Side-chain swaps in an antibody Fv against a ricin B lectin domain-containing protein

The target was a ricin B lectin domain-containing protein from Streptomycetaceae, or one domain of it: MTTAAAAGTTDDTETQPPYAVEDFGYPDAEGILKEKGIVLRRGDGHITLTDCSAPHQIQVWTLQNTEGRYCFRVTGKTGYLSLEVNRVHAIRTDDRAVRASLTTDGKTTTVDVPKDDYKPVGEGDQKDPRPAVLVELKVTG

The starting antibody Fv was: VH: QVQLVQSGAEVKKPGASVKVSCKAFGYTFTNYSIHWVRQAPGQGLEWVGWIIPETGDTRYAQKFQGRVTMTRDTSISTAYMELSRLRSDDTAVYYCARGIRLTFLYLDSWGQGTMVTVSS VL: DIQMTQSPSSVSASVGDRVTIACQASQYLHKWLNWYQQRPGKAPQLLIYKASTLQSGVPSRFSGSGSGTDFTLTINSLQPEDFATYYCQQLASTLYTFGGGTKLEIK

Backbone model:
Amino acid sequence: MTTAAAAGTTDDTETQPPYAVEDFGYPDAEGILKEKGIVLRRGDGHITLTDCSAPHQIQVWTLQNTEGRYCFRVTGKTGYLSLEVNRVHAIRTDDRAVRASLTTDGKTTTVDVPKDDYKPVGEGDQKDPRPAVLVELKVTG
Amino acid sequence: QVQLVQSGAEVKKPGASVKVSCKAFGYTFTNYSIHWVRQAPGQGLEWVGWIIPETGDTRYAQKFQGRVTMTRDTSISTAYMELSRLRSDDTAVYYCARGIRLTFLYLDSWGQGTMVTVSS
Amino acid sequence: DIQMTQSPSSVSASVGDRVTIACQASQYLHKWLNWYQQRPGKAPQLLIYKASTLQSGVPSRFSGSGSGTDFTLTINSLQPEDFATYYCQQLASTLYTFGGGTKLEIK
């Protein structure tokens, strides 16, 4: 329940995304692409790229870079980040659960990753290993 | 049962190269990673790198960048580690080990080890 | 690379004793740390993964604890087969590192 809706405003549109949800271009996305090789598009500021030596809750493991991973800090109960990470093969979560959106051959699917887990995806998926692009992270717990 | 069988001991001179093999049995070779770990006499374990047999992708510890090459032949379920420009401090037992699931969580099966001795 | 420091480098103990081995990481690991046991002349074997989860077949006298950068392995009521070298290993990145090892010797 939002503070703006605390006056008991619960209409039929509550199943739609809140219009007050922040959604903006990722700050310095062009510089980050040049320096780190990752495309960060839009988000609500609650999922941010961070140095893997700093506290983080999400790791995206990828074959696209030599370090093999990108690390993200989560600072809210919810969070949203639109991005592009090629050749993603696992998503690791610490104490937060996430939903990842992956694109393979033009089709986007979602994968739920519980807390404290390694989830093989894309080329890491043992049943159907295919190159995949991570296009969205969403905090689900 | 899962088994990794390595090639036999090698004696080399400084400056030479060595190539160690690791043949996998009892599982689908391309579904798991292979790691290489070495242990100098009386010393601890040192991770050298990993290879993904399906794709051939590799990652090496910084210390070995430029001197190690990991390859595989999926038709015979065999991984290889080649270490070049050998030095006396490369004397060690070299193990291959299987990583569980392509997420690299832990090493659940290890080869018997290959002693590589580098002496003048 | 993430550096792993084990202490002590060796410890002497008797059958029946309780022993605790420490491992410290140079970076935050959350709980992504494993323990391996290496008996003399043998390859290492996985003992504990994710800081505290025992591998199948490992006796309950072994336990692991910790998170973040400081971890411990505890062995309650040592048995003769427990005299070995113990290694921690981080799995917080795709570039693995091991601790220097702790040799557990019979007193």
């Amino acid at each position: 329940m939002t503070t703006a809706a605390a006056a008991g405003t619960t209409d039929d549109t509550e199943t739609q995304p809140p219009y007050a949800v922040e959604d903006f271009g990722y700050p310095d996305a062009e510089g980050i692409l040049k320096e780190k090789g990752i495309v960060l598009r839009r988000g609500d500021g609650h999922i941010t790229l961070t140095d893997c030596s700093a506290p983080h809750q999400i790791q995206v493991w990828t074959l696209q870079n030599t370090e093999g991973r990108y690390c993200f800090r989560v600072t809210g109960k919810t969070g949203y980040l639109s991005l592009e990470v090629n050749r993603v093969h696992a998503i690791r979560t610490d104490d937060r659960a996430v939903r990842a959106s992956l694109t393979t051959d033009g089709k986007t699917t979602t994968v739920d990753v519980p807390k404290d887990d390694y989830k093989p995806v894309g080329e890491g998926d043992q049943k159907d290993p295919r190159p995949a692009v991570l296009v969205e992270l969403k905090v689900t717990g | 049962q899962v088994q990794l069988v390595q090639s036999g001991a090698e004696v080399k001179k400084p400056g030479a190269s060595v190539k160690v093999s690791c043949k996998a049995f009892g599982y689908t070779f391309t579904n798991y990673s292979i790691h290489w770990v070495r242990q100098a006499p009386g010393q601890g374990l040192e991770w050298v790198g990993w290879i993904i047999p399906e794709t051939g992708d590799t990652r090496y510890a910084q210390k070995f960048q430029g001197r190690v090459t990991m390859t595989r032949d999926t038709s015979i379920s065999t991984a290889y580690m080649e270490l070049s420009r050998l030095r006396s401090d490369d004397t060690a037992v070299y193990y291959c080990a299987r990583g569980i699931r392509l997420t690299f969580l832990y090493l659940d099966s290890w080869g018997q080890g290959t002693m590589v001795t580098v002496s003048s | 690379d993430i550096q792993m420091t084990q202490s002590p480098s060796s410890v002497s103990a008797s059958v029946g004793d309780r022993v605790t081995i420490a491992c410290q990481a140079s970076q935050y690991l959350h709980k992504w740390l494993n323990w391996y046991q290496q008996r003399p002349g043998k390859a290492p074997q996985l003992l504990i993964y994710k800081a505290s989860t025992l591998q199948s077949g490992v006796p309950s006298r072994f336990s692991g604890s910790g998170s973040g950068t400081d971890f411990t392995l505890t062995i309650n009521s040592l048995q003769p087969e427990d005299f070995a070298t113990y290694y921690c290993q981080q799995l917080a990145s795709t570039l693995y590192t091991f601790g220097g090892g702790t040799k557990l010797e019979i007193k």

The modelled site combined target strands bearing Trp61, Arg69, His89, Arg92 and Tyr118 with loops bearing Leu63, Arg87, Asp94, Asp116 and Glu123 to Gln126. It thus offered aromatic surfaces alongside charges of both signs. All structures and outcomes described here were computed, and none was measured. Numbering runs sequentially along each chain, and each candidate was compared with the best design up to that point, called the parent sequence.

The first candidate, light-chain p.Ala92Leu + p.Thr94Pro, was predicted to bind about as well as the start and was not kept. Light-chain position 92 retained backbone hydrogen bonds to target Gln59 and Arg69 but lost that to Arg92. The proline gave up a hydrogen bond to the target Glu67 backbone and added packing against Gly68 and Arg69, perhaps an even trade.

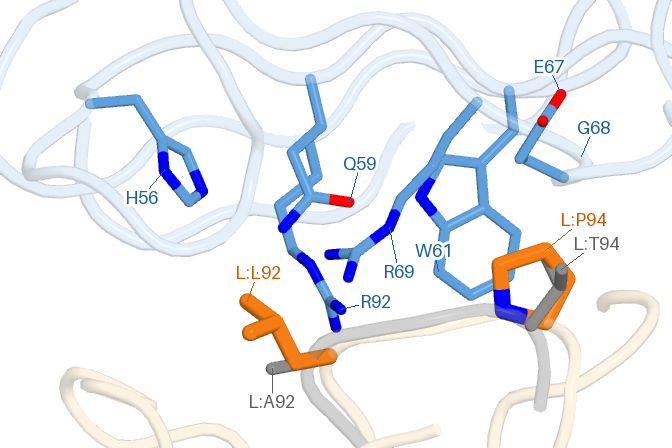
Light-chain p.Ala92Leu + p.Thr94Pro near target Gln59, Trp61 and Arg69, with old side chains gray, new ones orange and target residues blue. The close-ups each come from a single predicted structure, whose polar contacts are dashed; some don't hold up in repeat predictions, and the text doesn't count them.

Heavy-chain p.Ile52Val + light-chain p.Ser93Thr left the modelled interaction essentially unchanged, and the parent sequence stayed. The shorter valine lost its hold on target Leu63, while threonine lay against target Arg69 as serine had.

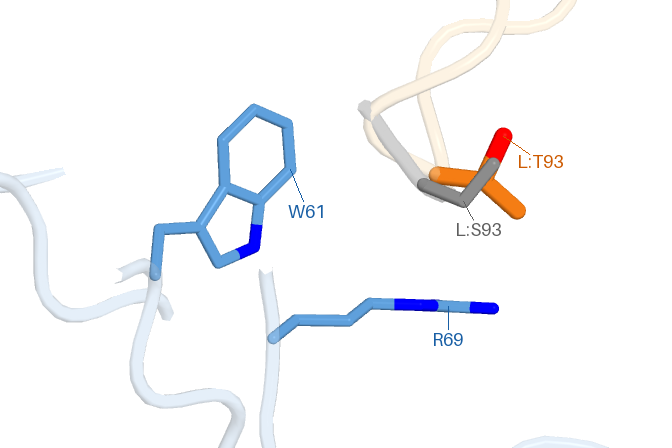
Light-chain p.Ser93Thr beside target Trp61 and Arg69.

Heavy-chain p.Leu102Ser + p.Thr103Arg + light-chain p.Thr94Asn was predicted to bind more weakly. The serine met target Pro120 instead of Gly124, and the arginine exchanged packing on target Tyr118 and Pro120 for a salt bridge to Asp117. The asparagine lacked threonine's bond to target Glu67, and heavy-chain Phe104 left target Trp61. The new charge pair apparently could not repay these losses.

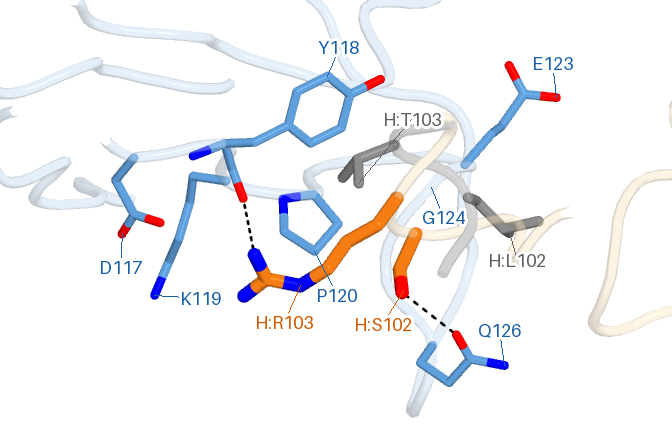
Heavy-chain p.Leu102Ser + p.Thr103Arg near target Asp117, Tyr118 and Pro120.

Heavy-chain p.Glu54Asn + p.Thr103Arg was computed to be roughly neutral and was set aside. The glutamate had only grazed target Pro129, so it had little to lose. This time the arginine preserved threonine's packing against target Tyr118 and Pro120, suggesting that it did not by itself explain the preceding result.

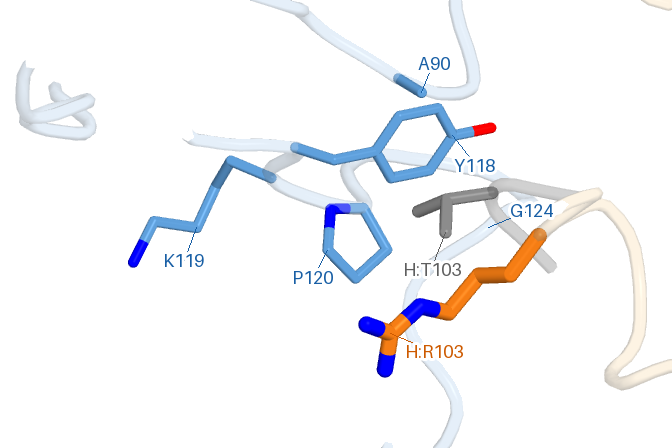
Heavy-chain p.Thr103Arg beside target Tyr118 and Pro120.

With heavy-chain p.Asp57Asn + light-chain p.Gln27Tyr, the modelled interaction got weaker. The neutral amide lost aspartate's salt bridge to target Arg87 and most of its contact with Leu63. The tyrosine merely brushed target Ser53, where glutamine had packed. Either swap could have been responsible.

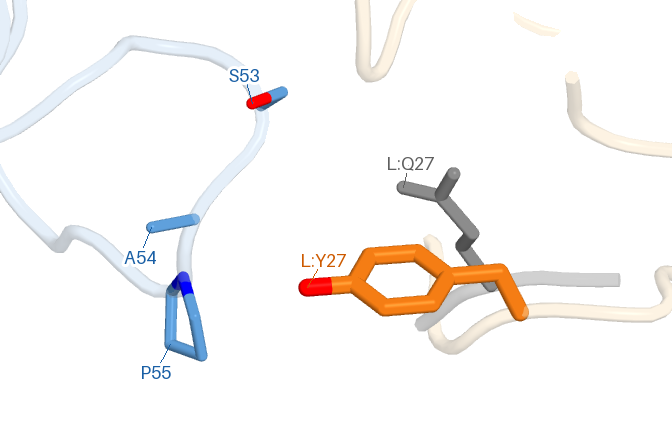
Light-chain p.Gln27Tyr near target Ser53, Ala54 and Pro55, with the old binder superposed on the new pose.

Heavy-chain p.Asp57Ser + p.Leu102Ser was predicted to bind more tightly and became the parent sequence. Heavy-chain Ser57 forfeited the salt bridge to target Arg87 but replaced a like-charge encounter with Glu123 by a hydrogen bond. Heavy-chain Ser102 bonded to the backbone of target Gly124, where leucine had only packed, and rested against Gln126. Small hydroxyl groups may have suited this acidic loop, although heavy-chain Trp50 also gained contact with target Leu63 and His89.

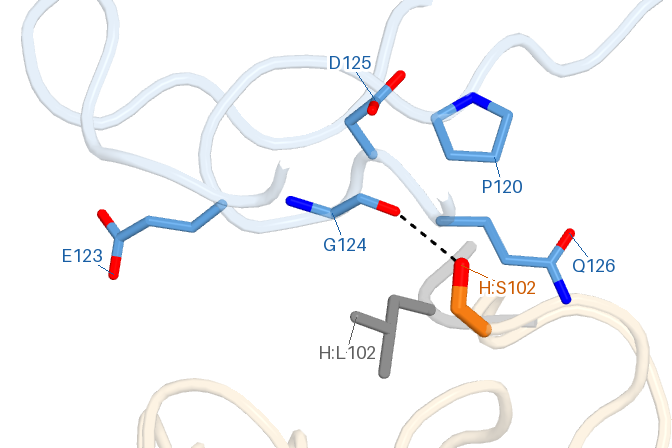
Heavy-chain p.Leu102Ser beside target Glu123, Gly124 and Gln126.

Heavy-chain p.Ser57Asp + light-chain p.Lys31His was computed to be favorable, and both swaps were carried forward. The restored aspartate recovered its bridge to target Arg87, along with its proximity to Glu123. Histidine packed against target Asp116 in place of lysine's salt bridge, and heavy-chain Arg101 gained a bond to the target Glu123 backbone. The two contributions could not be separated.

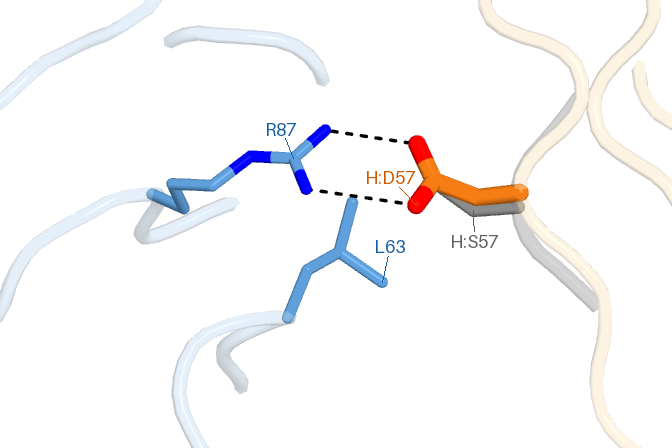
Heavy-chain p.Ser57Asp near target Leu63 and Arg87, with the old binder superposed on the new pose.

Heavy-chain p.Arg101His + p.Phe104Val was predicted to destabilize the complex greatly. Histidine kept the bond to target Glu123 but lacked arginine's contacts with Gln126 and Pro129. Valine still touched target Trp61 and Tyr118 but no longer Ala90 or Arg92. Both replacements were shorter, so lost reach was a plausible cause.

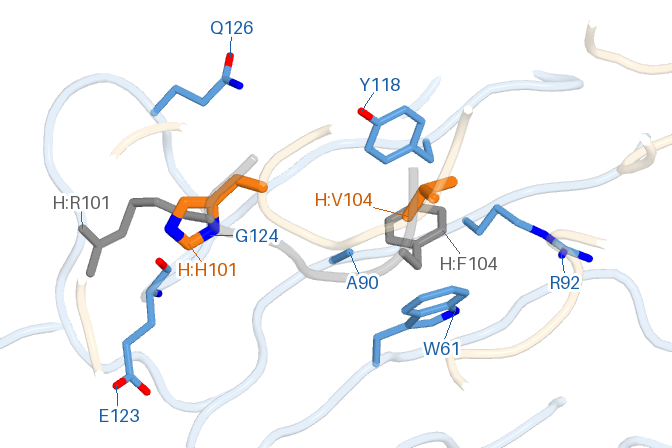
Heavy-chain p.Arg101His + p.Phe104Val among target Trp61, Tyr118, Glu123 and Gln126.

Heavy-chain p.Arg101Leu + light-chain p.Ser93Pro was predicted to bind far worse. The arginine had hydrogen-bonded to target Glu123 and Gln126, whereas the serine had only skimmed target Trp61 and Arg69. This candidate could not be placed reliably, so its contacts were unknown. Leucine's lack of a polar tip or proline's constraint on the backbone might have contributed.

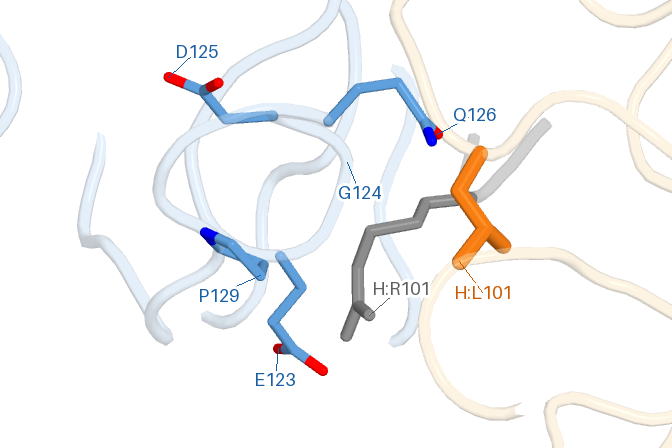
Heavy-chain p.Arg101Leu, overlaid on the parent pose, near target Glu123, Gln126 and Pro129.

Heavy-chain p.Ser102Leu + light-chain p.His30Asn + p.Leu91Ala was predicted to stabilize the complex and became the parent sequence. The serine had by now contacted target His89; leucine packed there and on Leu63, Glu123 and Gly124, bonding to His89 through its backbone. The asparagine hydrogen-bonded to both target Asp94 and Asp116, where histidine had bonded only to the latter. Alanine preserved a backbone bond to target Arg92. Broader packing and an amide suited to the paired carboxylates may both have helped.

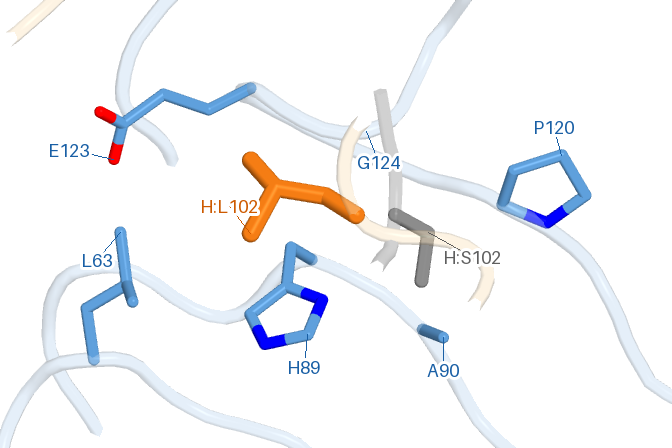
Heavy-chain p.Ser102Leu among target Leu63, His89, Glu123 and Gly124.

Heavy-chain p.Asp57Val + light-chain p.Ser93Pro made the modelled interaction much weaker. Valine could not replace the salt bridge to target Arg87, and proline supplanted a serine that had rested on target Arg69. No dependable pose emerged to show which mattered, though both candidates carrying this proline had the same difficulty.

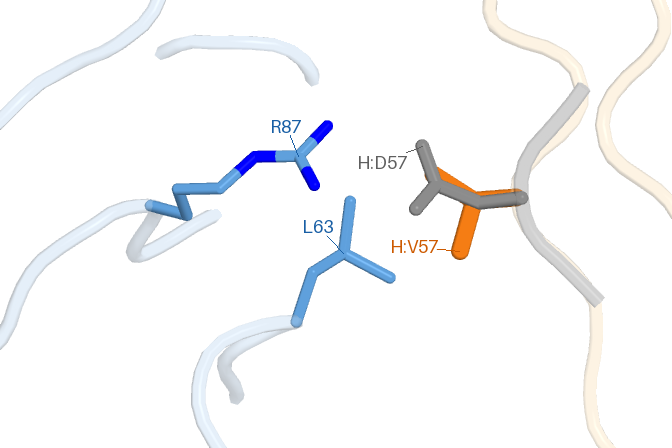
Heavy-chain p.Asp57Val, overlaid on the parent pose, near target Leu63 and Arg87.

Heavy-chain p.Thr55Asp + light-chain p.Ser93Met was computed to be highly unfavorable. The threonine had been peripheral, and the aspartate found no stable partner, while neighboring heavy-chain Asp57 lost its bridge to target Arg87. Methionine made only glancing contact with target Arg69. Added charge near target Glu123, or added bulk in place of serine, may have disturbed the fit.

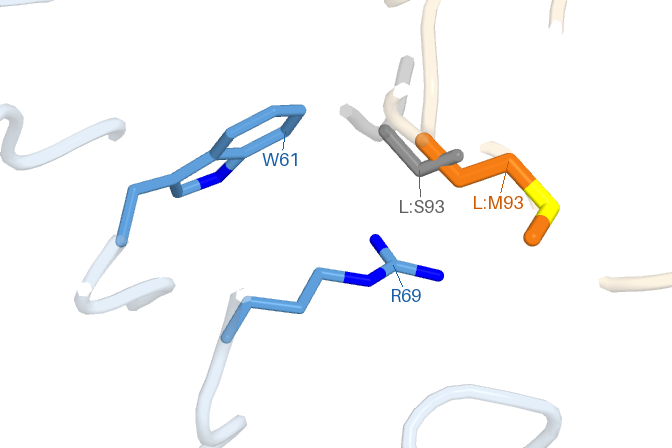
Light-chain p.Ser93Met beside target Trp61 and Arg69.

Heavy-chain p.Ile100Ser + light-chain p.His31Lys + p.Thr94Phe was predicted to bind much more weakly. Serine lost isoleucine's packing against target Gln126, and adjacent heavy-chain Arg101 lost its bonds to target Asp125 and Gln126. The lysine still engaged target Asp116 and the phenylalanine target Trp61, so the contacts pointed tentatively to the heavy-chain loop.

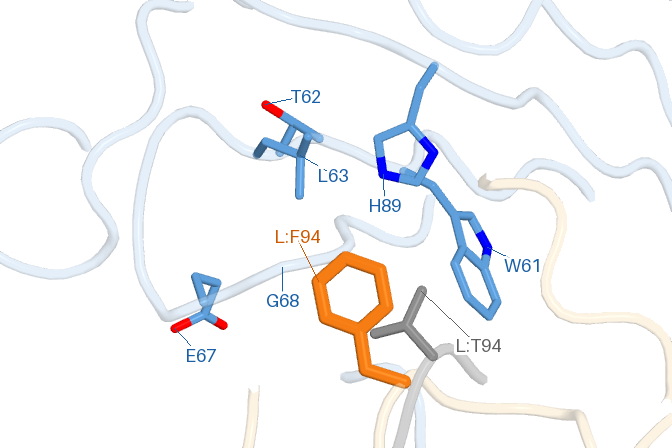
Light-chain p.Thr94Phe near target Trp61, Glu67 and Gly68.

After heavy-chain p.Leu102Pro + p.Thr103Gly, predicted binding was far worse. Of leucine's target partners, proline retained only His89, and glycine lost threonine's contact with target Tyr118. Besides removing packing surface, a rigid residue next to a very flexible one may have reshaped the loop.

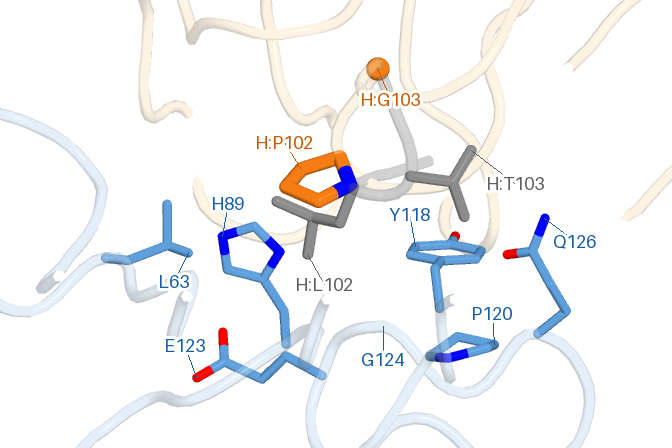
Heavy-chain p.Leu102Pro + p.Thr103Gly near target Leu63, His89 and Tyr118.

Heavy-chain p.Asp57Arg + p.Ile100Leu was predicted to destabilize the complex severely. The arginine lay against target Leu63, but charge reversal abolished the bridge to Arg87, and heavy-chain Arg59 lost its bonds to the target backbone at Leu63 and Asn65. The leucine contacted target Tyr118 instead of Gln126, so even this conservative swap could have shared the cost.

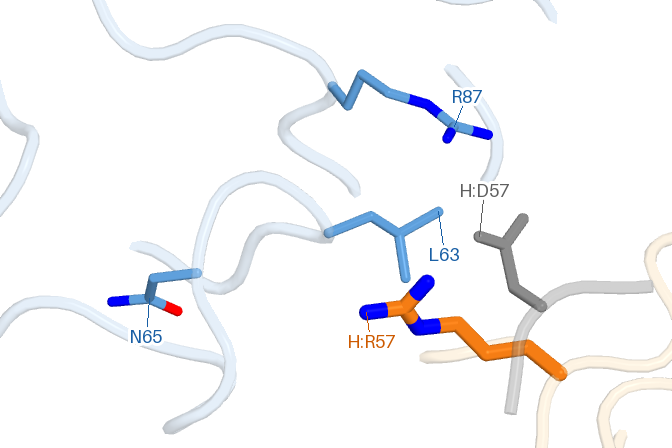
Heavy-chain p.Asp57Arg near target Leu63, Asn65 and Arg87.

Light-chain p.Ala91Leu + p.Thr94Asn was computed to be strongly unfavorable. Leucine lost alanine's backbone bond to target Arg92, while asparagine stayed on target Trp61 and added a bond to the Gly68 backbone. Heavy-chain Trp50 left target Leu63. Since earlier parent sequences had accommodated this leucine, the contacts did not fully explain so large a decline.

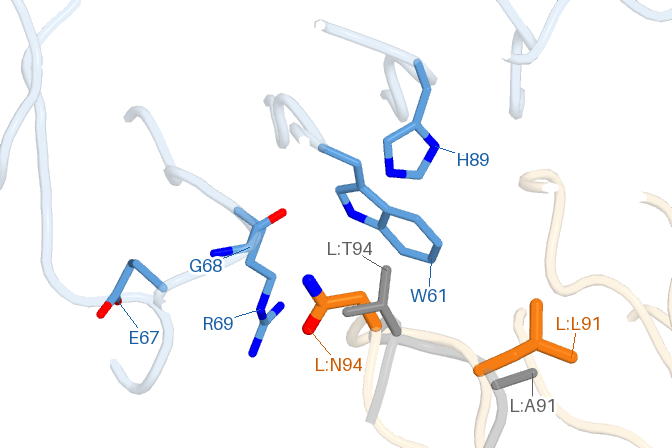
Light-chain p.Ala91Leu + p.Thr94Asn near target Trp61, Gly68 and Arg69.

With heavy-chain p.Arg101Leu + light-chain p.Ser93Gly, the modelled interaction got far weaker. Leucine packed against target Gln126 but lost arginine's hydrogen bonds to that loop, and glycine scarcely reached target Arg69. Heavy-chain Phe104 also parted from target His89. Every candidate lacking this arginine fared much worse in the predictions, though each carried a second swap.

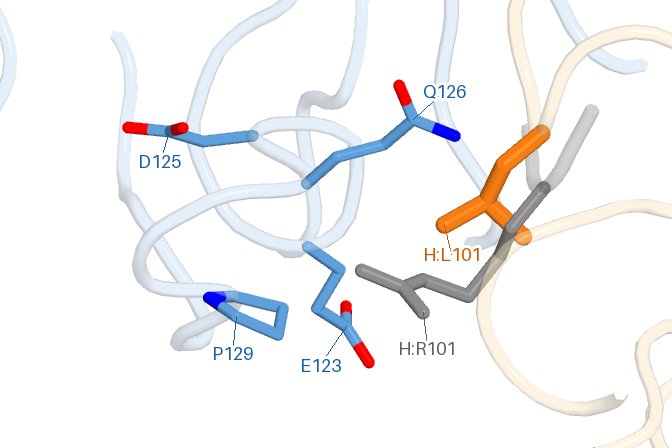
Heavy-chain p.Arg101Leu near target Asp125, Gln126 and Pro129.

The best design overall was the tenth candidate: VH: QVQLVQSGAEVKKPGASVKVSCKAFGYTFTNYSIHWVRQAPGQGLEWVGWIIPETGDTRYAQKFQGRVTMTRDTSISTAYMELSRLRSDDTAVYYCARGIRLTFLYLDSWGQGTMVTVSS VL: DIQMTQSPSSVSASVGDRVTIACQASQYLNHWLNWYQQRPGKAPQLLIYKASTLQSGVPSRFSGSGSGTDFTLTINSLQPEDFATYYCQQAASTLYTFGGGTKLEIK

It was predicted to bind far more tightly than the start. Because both heavy-chain serine swaps had been reversed, it differed only by light-chain p.His30Asn + p.Lys31His + p.Leu91Ala, none of which was tested alone. Its interface was modelled with confidence.

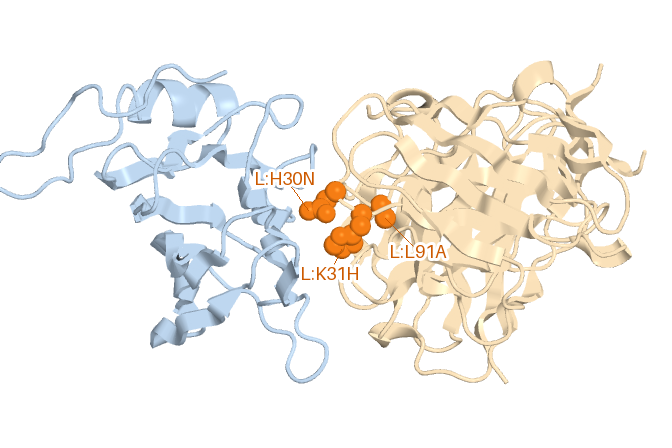
The whole final complex, with the target pale blue, the binder pale orange and side chains that differ from the start as orange spheres.

On the heavy chain, the predictions favored Ile100 and a long, hydrogen-bonding Arg101 along the target loop around Gln126, with hydrophobic Leu102 and aromatic Phe104 covering target Leu63, His89 and Trp61. Heavy-chain Thr103 and Leu105 supplied packing against target Tyr118. Heavy-chain position 57 suited either aspartate, paired with target Arg87, or serine, bonded to target Glu123.

On the light chain, they favored polar Asn30 and His31 facing target Asp94 and Asp116, aromatic Trp32 against target Arg92 and Tyr118, and compact residues at light-chain positions 91 to 94, where backbone bonds and close packing engaged target Arg92, Arg69 and Trp61. With the caution that swaps always came in combination, the predictions argued against shortening side chains at heavy-chain 100, 101 or 104, proline and glycine at heavy-chain 102 and 103, and asparagine, valine or arginine at heavy-chain 57. They likewise disfavored proline, glycine or methionine at light-chain 93 and asparagine or phenylalanine at light-chain 94.